Mutating a minibinder against a GYD domain-containing protein

Our target is a GYD domain-containing protein from Chloroflexota, represented by this sequence: MGFYMIQGRLSKEAFKAMASSDTDRREVVGKMLEQINGKLHGYYFAFGGNDIVAIIEGPDNVSVASVAIAVGSSGTVQNITTTPLLSYEEGIEAIRGANSVTYTPPGQ

We start from this 75-residue minibinder: GRRLSPEELKEKLYEELEEVSPGNEAVRRIYEEAVDREWSPREFIRRMRRAGIKPDAAIAFAKIFFRVRDEARAQ

This is the structural model for those sequences.
């Protein structure tokens, strides 16, 4: 199981539907994620280049990608990005591991 | 591209609003006020809610507003 940040931009059709809807999108998204044994941890509206940000949990990259493809193919959420996340503890482990990795920067 | 004047921005916003919610004079007036007062998203949502606009609709109208404004500023 891993955590992912999903970002997307809403289509004009999606805004039109939201302007007249009273459906709780968190319930809809949560039920969709259950189909891949995933979980919704947060659902946010963003005011910038993206319109929605979701924090989800999923079993693997392929399962999470399947959800992103299904949502994207609907046309209502555009320019979807999927960003795998590390916990704080995982990040610290990765930092410690960097001491054992040799990297030659460009131009060296 | 140049930044739009407040009046040019209002006209672009009215076009977008008409496509989403035709004839919505209440939201149109809020858009005018928001341009003139340079409201944040939080202030915008509060104003929409005081006008009786339902939460999902208020978010949608705010998203349209700030998308148009930000695109106009990027040009």
């Amino acid at each position: 199981m891993g955590f992912y940040m999903i970002q997307g931009r809403l289509s004009k059709e999606a805004f039109k539907a939201m302007a007249s809807s009273d459906t709780d999108r968190r319930e809809v998204v949560g039920k969709m994620l259950e189909q891949i044994n995933g979980k919704l941890h947060g659902y946010y509206f963003a005011f910038g280049g993206n319109d929605i940000v979701a924090i989800i949990e999923g079993p693997d990259n392929v399962s999470v990608a399947s959800v992103a493809i299904a949502v994207g193919s609907s046309g209502t959420v555009q320019n979807i990005t999927t960003t795998p996340l590390l916990s704080y503890e995982e990040g610290i482990e990765a930092i410690r591991g960097a001491n054992s990795v040799t990297y030659t920067p460009p131009g060296q | 591209g140049r930044r739009l004047s407040p009046e040019e921005l209002k006209e672009k916003l009215y076009e977008e609003l008409e496509e989403v919610s035709p004839g919505n004079e209440a939201v149109r007036r809020i858009y005018e006020e928001a341009v003139d007062r340079e409201w944040s998203p939080r202030e915008f949502i509060r104003r929409m809610r005081r006008a009786g606009i339902k939460p999902d609709a208020a978010i949608a109208f705010a998203k349209i507003f700030f998308r148009v404004r930000d695109e106009a500023r990027a040009q």

Nothing here is measured in a lab: the structures and the effect of each mutation are computed predictions.

We begin with P41L, in the binder's third helix. The starting design, our parent, has no reliable placement on the target, so we can't say what Pro41 touches. Benchmarked against the parent, the variant ranks about equally for predicted binding. Its placement is just as uncertain, and we keep proline.

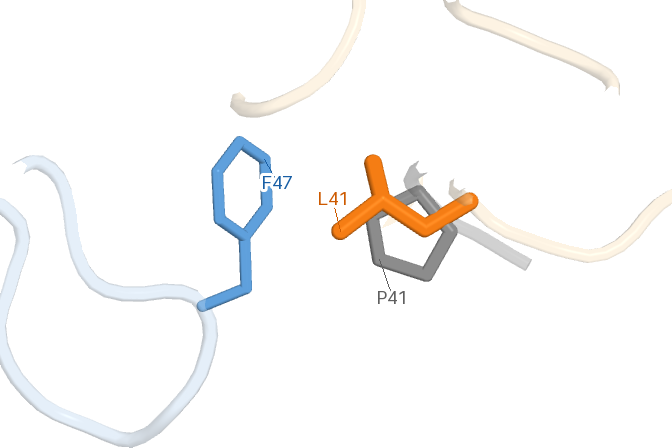
P41L with target Phe47; in the close-ups, old side chains are gray, new ones orange and target residues blue. Throughout, dashed lines are the polar contacts of just the one model drawn; a bond that most other predictions lack is treated as absent in the text.

Next, A60F puts an aromatic ring in helix 4, replacing an alanine whose partners are likewise unknown. Incorporating it is expected to reduce affinity. There is no trustworthy interface to tell us why, and Ala60 stays.

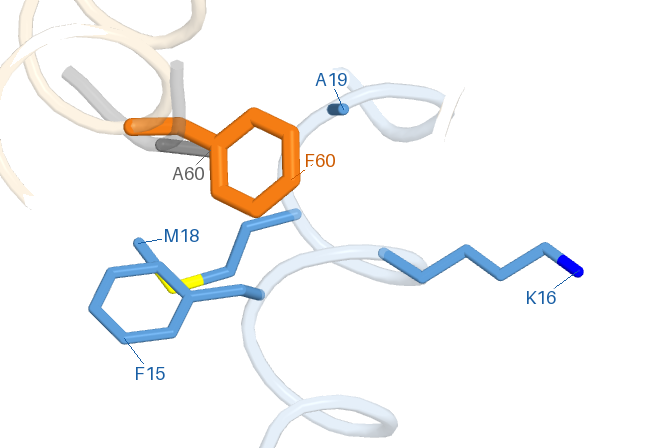
A60F with target Phe15, Lys16, Met18 and Ala19.

E16K reverses a charge in helix 1, where the binder's Glu16 has no contacts we can assign. Introducing it lowers predicted affinity. The complex is still too uncertain to blame any particular repulsion, and we keep glutamate.

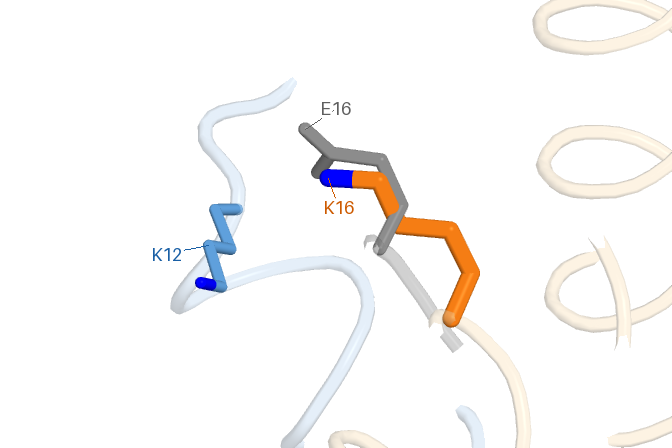
E16K with target Lys12.

Back in helix 4, F66M trades a ring, its partners also undefined, for a flexible hydrophobic chain. Relative to the parent, modelled binding is essentially unchanged. No clear binding mode emerges, and Phe66 remains.

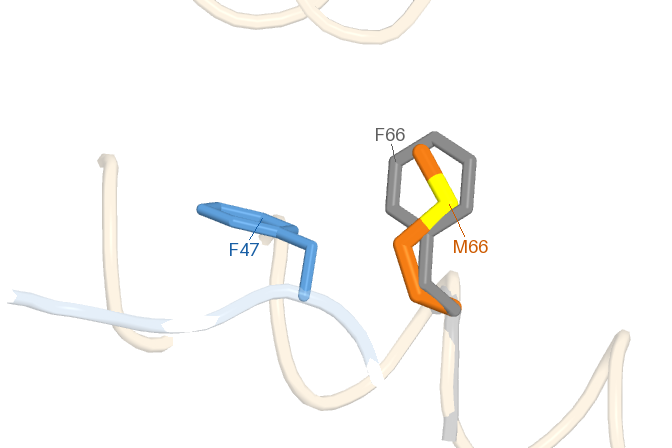
F66M with target Phe47.

Now we combine P41L with K63R and D70R in helix 4, again without knowing the old contacts. Together they render the binder less potent in predicted binding. With three mutations and no dependable structure of the complex, we can't assign a cause, and the parent stands.

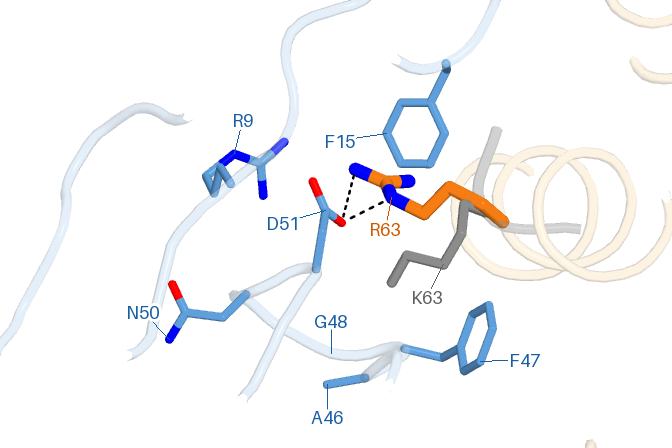
K63R with target residues including Phe15, Phe47 and Asp51.

P41F tries an aromatic side chain in place of that helix 3 proline, whose contacts remain unknown. This variant ranks below the parent for predicted binding. It too lacks a settled position that could explain the result, and we drop it.

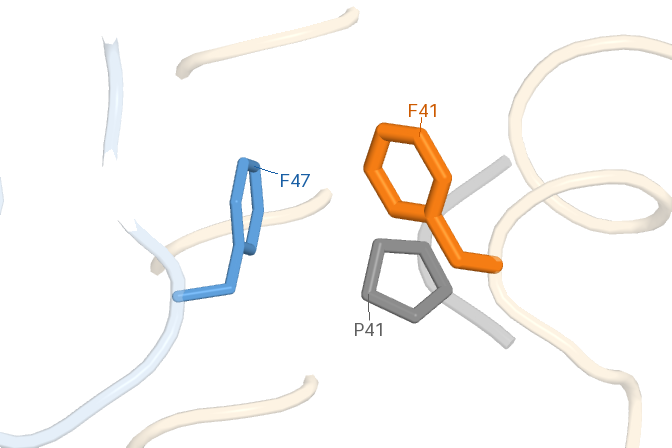
P41F with target Phe47.

K63L replaces the binder's charged Lys63, which has no defined partners, with a hydrophobic residue. Incorporating it is predicted to boost affinity greatly. The binder now docks convincingly, with Leu63 reaching from helix 4 to target Phe15, Phe47 and Asp51. Those two aromatic rings probably favor leucine because burying a charge against them is costly, even with an aspartate nearby. This is our new parent.

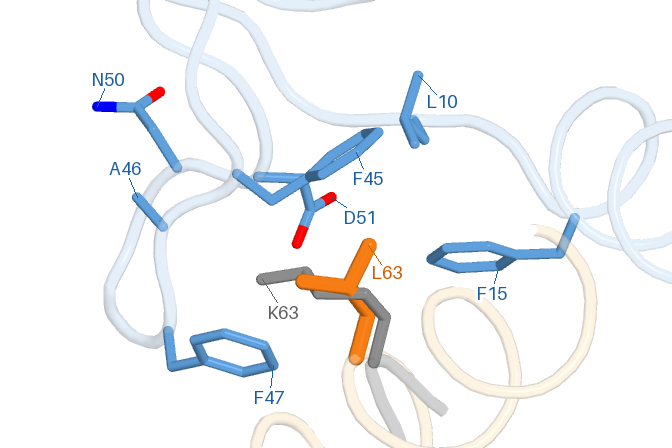
K63L with target residues including Phe15, Phe45, Phe47 and Asp51.

L63I changes the shape of the side chain lying against target Phe15, Phe47 and Asp51. Introducing it lowers computed affinity. Isoleucine touches the same residues, so the contacts alone don't explain this. Branching next to the backbone may suit the helix or the local fit less well. We keep leucine.

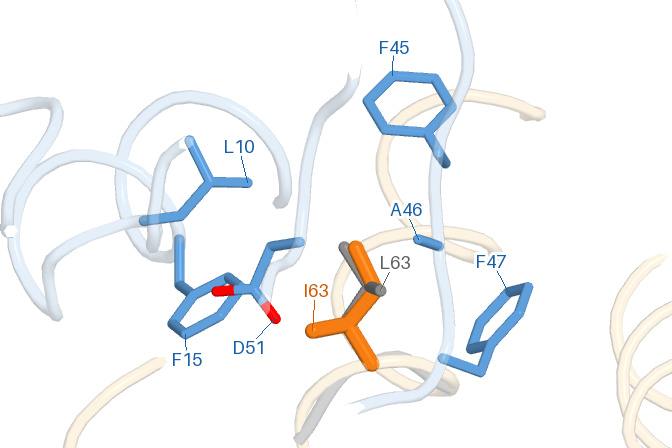
L63I with target residues including Phe15, Phe47 and Asp51.

L63F offers those same three target residues a ring instead of leucine. Relative to the parent, predicted binding deteriorates sharply. The binder no longer has a reliable placement, which suggests that this site cannot accommodate a larger, rigid side chain, however hydrophobic. Leu63 stays.

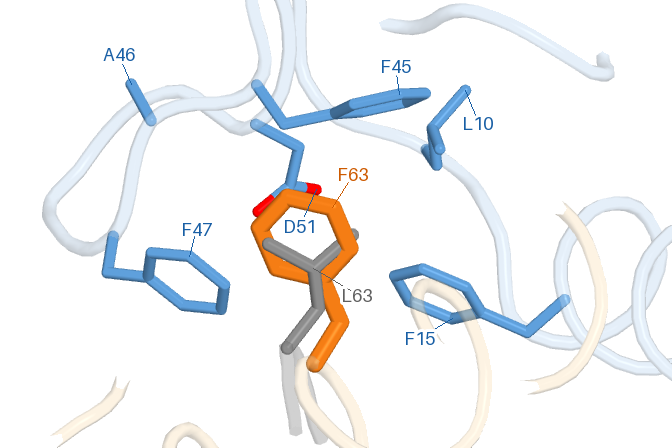
L63F with target residues including Phe15, Phe45 and Phe47.

I53L is in the binder's loop before helix 4, where Ile53 makes no consistent contact with the target. The mutation renders the binder more potent in modelled binding. Leu53 has no lasting contact either, but binder Asp56 now rests against target Met18. The effect may be indirect, through how the loop positions the start of the helix. We carry I53L forward.

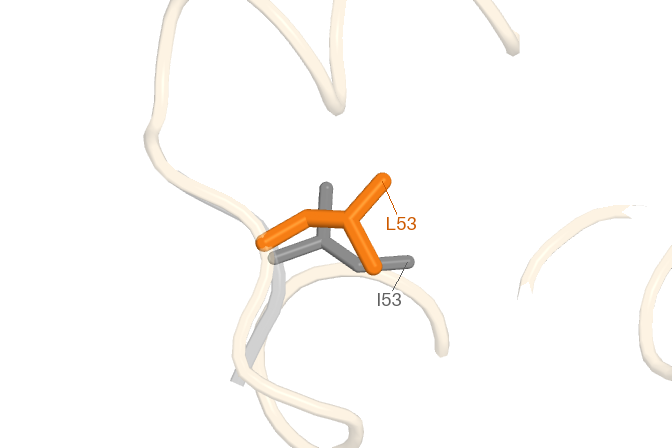
I53L, with no target residue near enough to be drawn.

The next variant combines E19I in helix 1 with D56F and F66L in helix 4. In the parent, Glu19 forms a salt bridge with target Lys12, Asp56 meets target Met18, and Phe66 lies on target Phe47. Benchmarked against that parent, it ranks far lower for predicted binding.

Ile19 only grazes target Lys12 and Lys16, and Phe56 shifts to target Asp22, Thr23 and Asp24. Leu66 still reaches target Phe47, but binder Ala62 no longer does. Losing a salt bridge and pushing a ring against a polar, acidic stretch could both hurt, though we can't separate the effects. We keep none of these mutations.

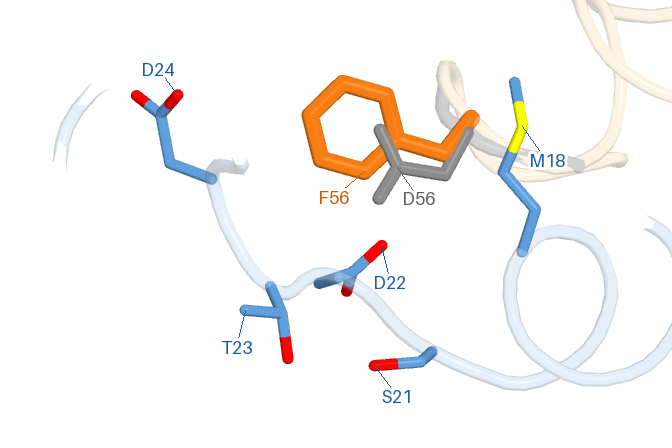
D56F with target Met18, Ser21, Asp22, Thr23 and Asp24.

Now consider K54I in the loop, with D56S and D70W near opposite ends of helix 4. The binder's Lys54 just brushes target Asp22, Asp56 rests on target Met18, and Asp70 hardly reaches target Phe47. Incorporating all three is expected to boost affinity.

Ile54 settles against target Ser21 and Asp22. Ser56 hydrogen-bonds to the target backbone at Met18 and Ser21, and also to Asp22, while Trp70 covers target Gly48 and Gly49. Elsewhere, binder Ile45 gains target Phe47, Leu63 gains target Phe45, and Arg67 moves from target Phe15 to Asp51. A small hydroxyl plausibly suits that acidic turn better than a carboxylate, and glycines leave backbone exposed for a broad ring to lie on. The credit belongs to the set, which gives us our new parent.

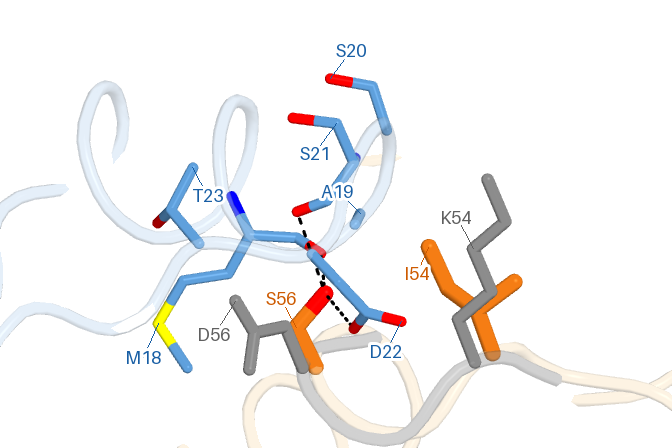
D56S and K54I with target residues including Met18, Ser21 and Asp22.

S56T, R67Y and E71D all fall in helix 4. Ser56 holds the hydrogen bonds just described. The binder's Arg67 forms a salt bridge with target Asp51 and a hydrogen bond to the backbone of target Leu10, while sitting near the like charge of target Arg9. Binder Glu71 pairs with that arginine. Introducing these mutations lowers predicted affinity drastically. The complex becomes too uncertain to read new contacts. Disrupted polar interactions, which depend on precise reach and geometry, are a likely cause, but no single mutation can be blamed. The parent stands.

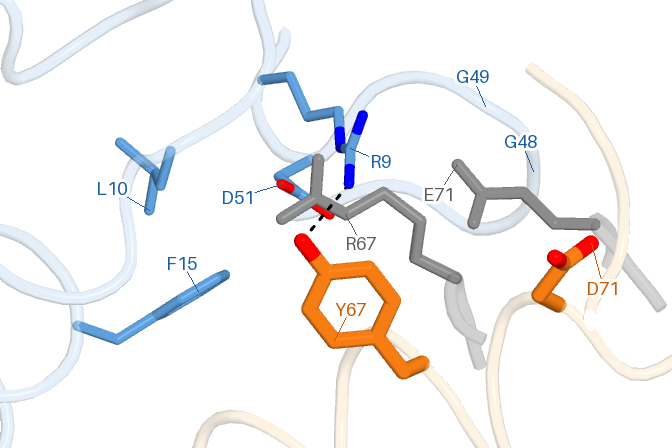
R67Y and E71D with target residues including Arg9, Leu10 and Asp51.

E16M returns us to helix 1, where binder Glu16 only skims target Lys12. Relative to the parent, computed binding stays about the same. Methionine does lie against target Lys12 and Phe15, so added contact need not bring a benefit, perhaps because this position is peripheral. We retain glutamate.

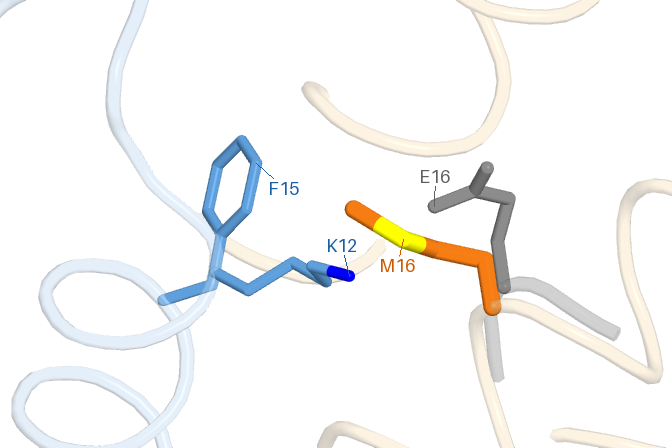
E16M with target Lys12 and Phe15.

S56A, I59V and I64V each trim a helix 4 side chain. In the parent, Ser56 bonds to target Met18, Ser21 and Asp22, Ile59 touches target Met18 and Phe45, and Ile64 touches target Phe15. The trio renders the binder less potent in predicted binding.

The valines keep their partners, but Ala56 cannot make serine's side-chain hydrogen bonds. Binder Ala57 also loses its backbone bond to target Met18, while binder Val20 and Ile54 lose target Lys16 and Ser21, respectively. New contacts with target Phe15, Met18 and Ala19 apparently don't compensate. The missing hydrogen bonds may explain this, though the smaller valines could contribute. We keep the parent.

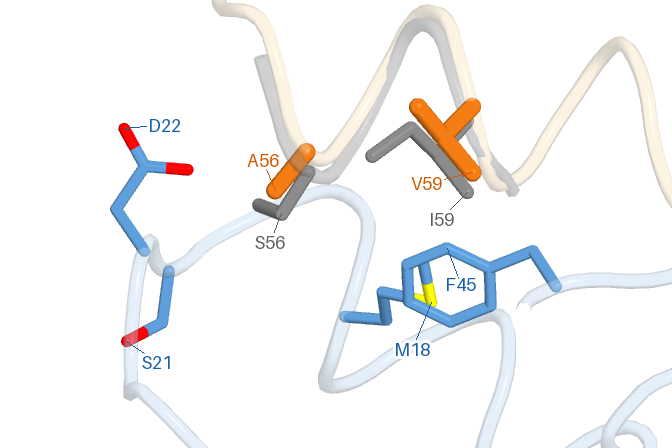
S56A and I59V with target Met18, Ser21, Asp22 and Phe45.

L63N puts a polar amide where the binder's leucine meets target Phe15, Phe45, Phe47 and Asp51. Against the parent, this variant ranks lower for predicted binding. Asn63 gains a hydrogen bond to the backbone of target Ala46, and binder Arg67 picks up target Gly49, but position 63 loses target Phe45. The new bond probably doesn't repay burying a polar group among aromatic rings, and leucine stays.

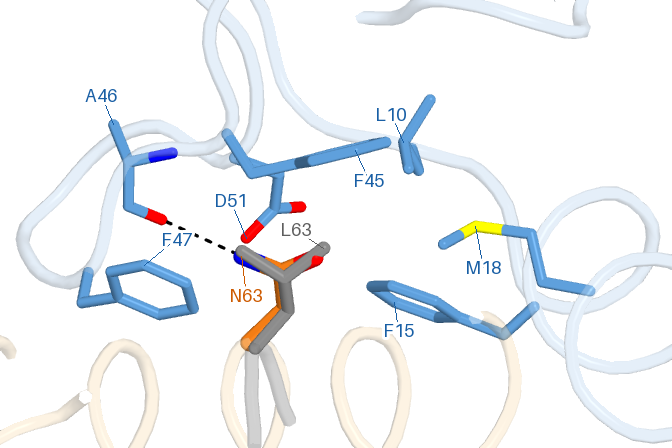
L63N with target residues including Phe15, Phe45, Ala46 and Phe47.

Our best design therefore carries I53L, K54I, D56S, K63L and D70W. It has a confidently modelled interface and ranks far above the start for predicted binding. Here is its sequence: GRRLSPEELKEKLYEELEEVSPGNEAVRRIYEEAVDREWSPREFIRRMRRAGLIPSAAIAFALIFFRVRWEARAQ

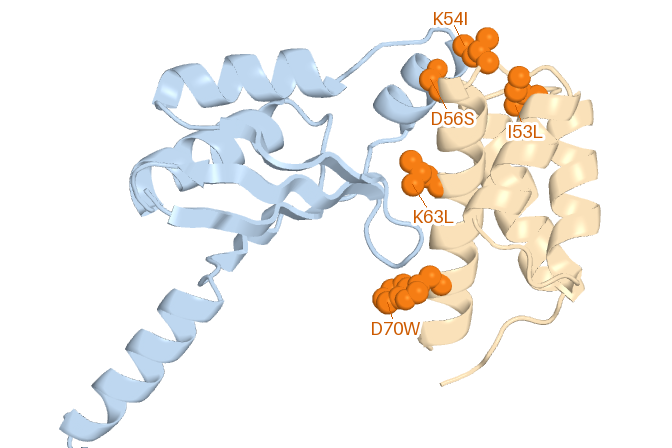
The final complex, with the target pale blue, the binder pale orange and side chains that differ from the start as orange spheres.

So what does this target want? The predictions favor a helix with a hydrophobic face against target Phe15, Met18, Phe45 and Phe47. Binder position 63 is the clearest requirement, with leucine preferred over lysine, isoleucine, phenylalanine and asparagine. Around it, the binder's Ile59, Ala60, Ala62, Ile64 and Phe66 complete that face, joined by Val20, Pro41 and Ile45 from other helices.

Around that core, the predictions favor a binder with Ile54, a small hydrogen-bonding Ser56 and a broad Trp70, taken as a set, plus Leu53 in the loop. They also favor keeping binder Glu19, Arg67 and Glu71 paired with target Lys12, Asp51 and Arg9, respectively, though that evidence comes from combined mutations. They argue against charge, polarity or extra bulk at binder position 63 and, more tentatively, against breaking those salt bridges or replacing the serine at 56.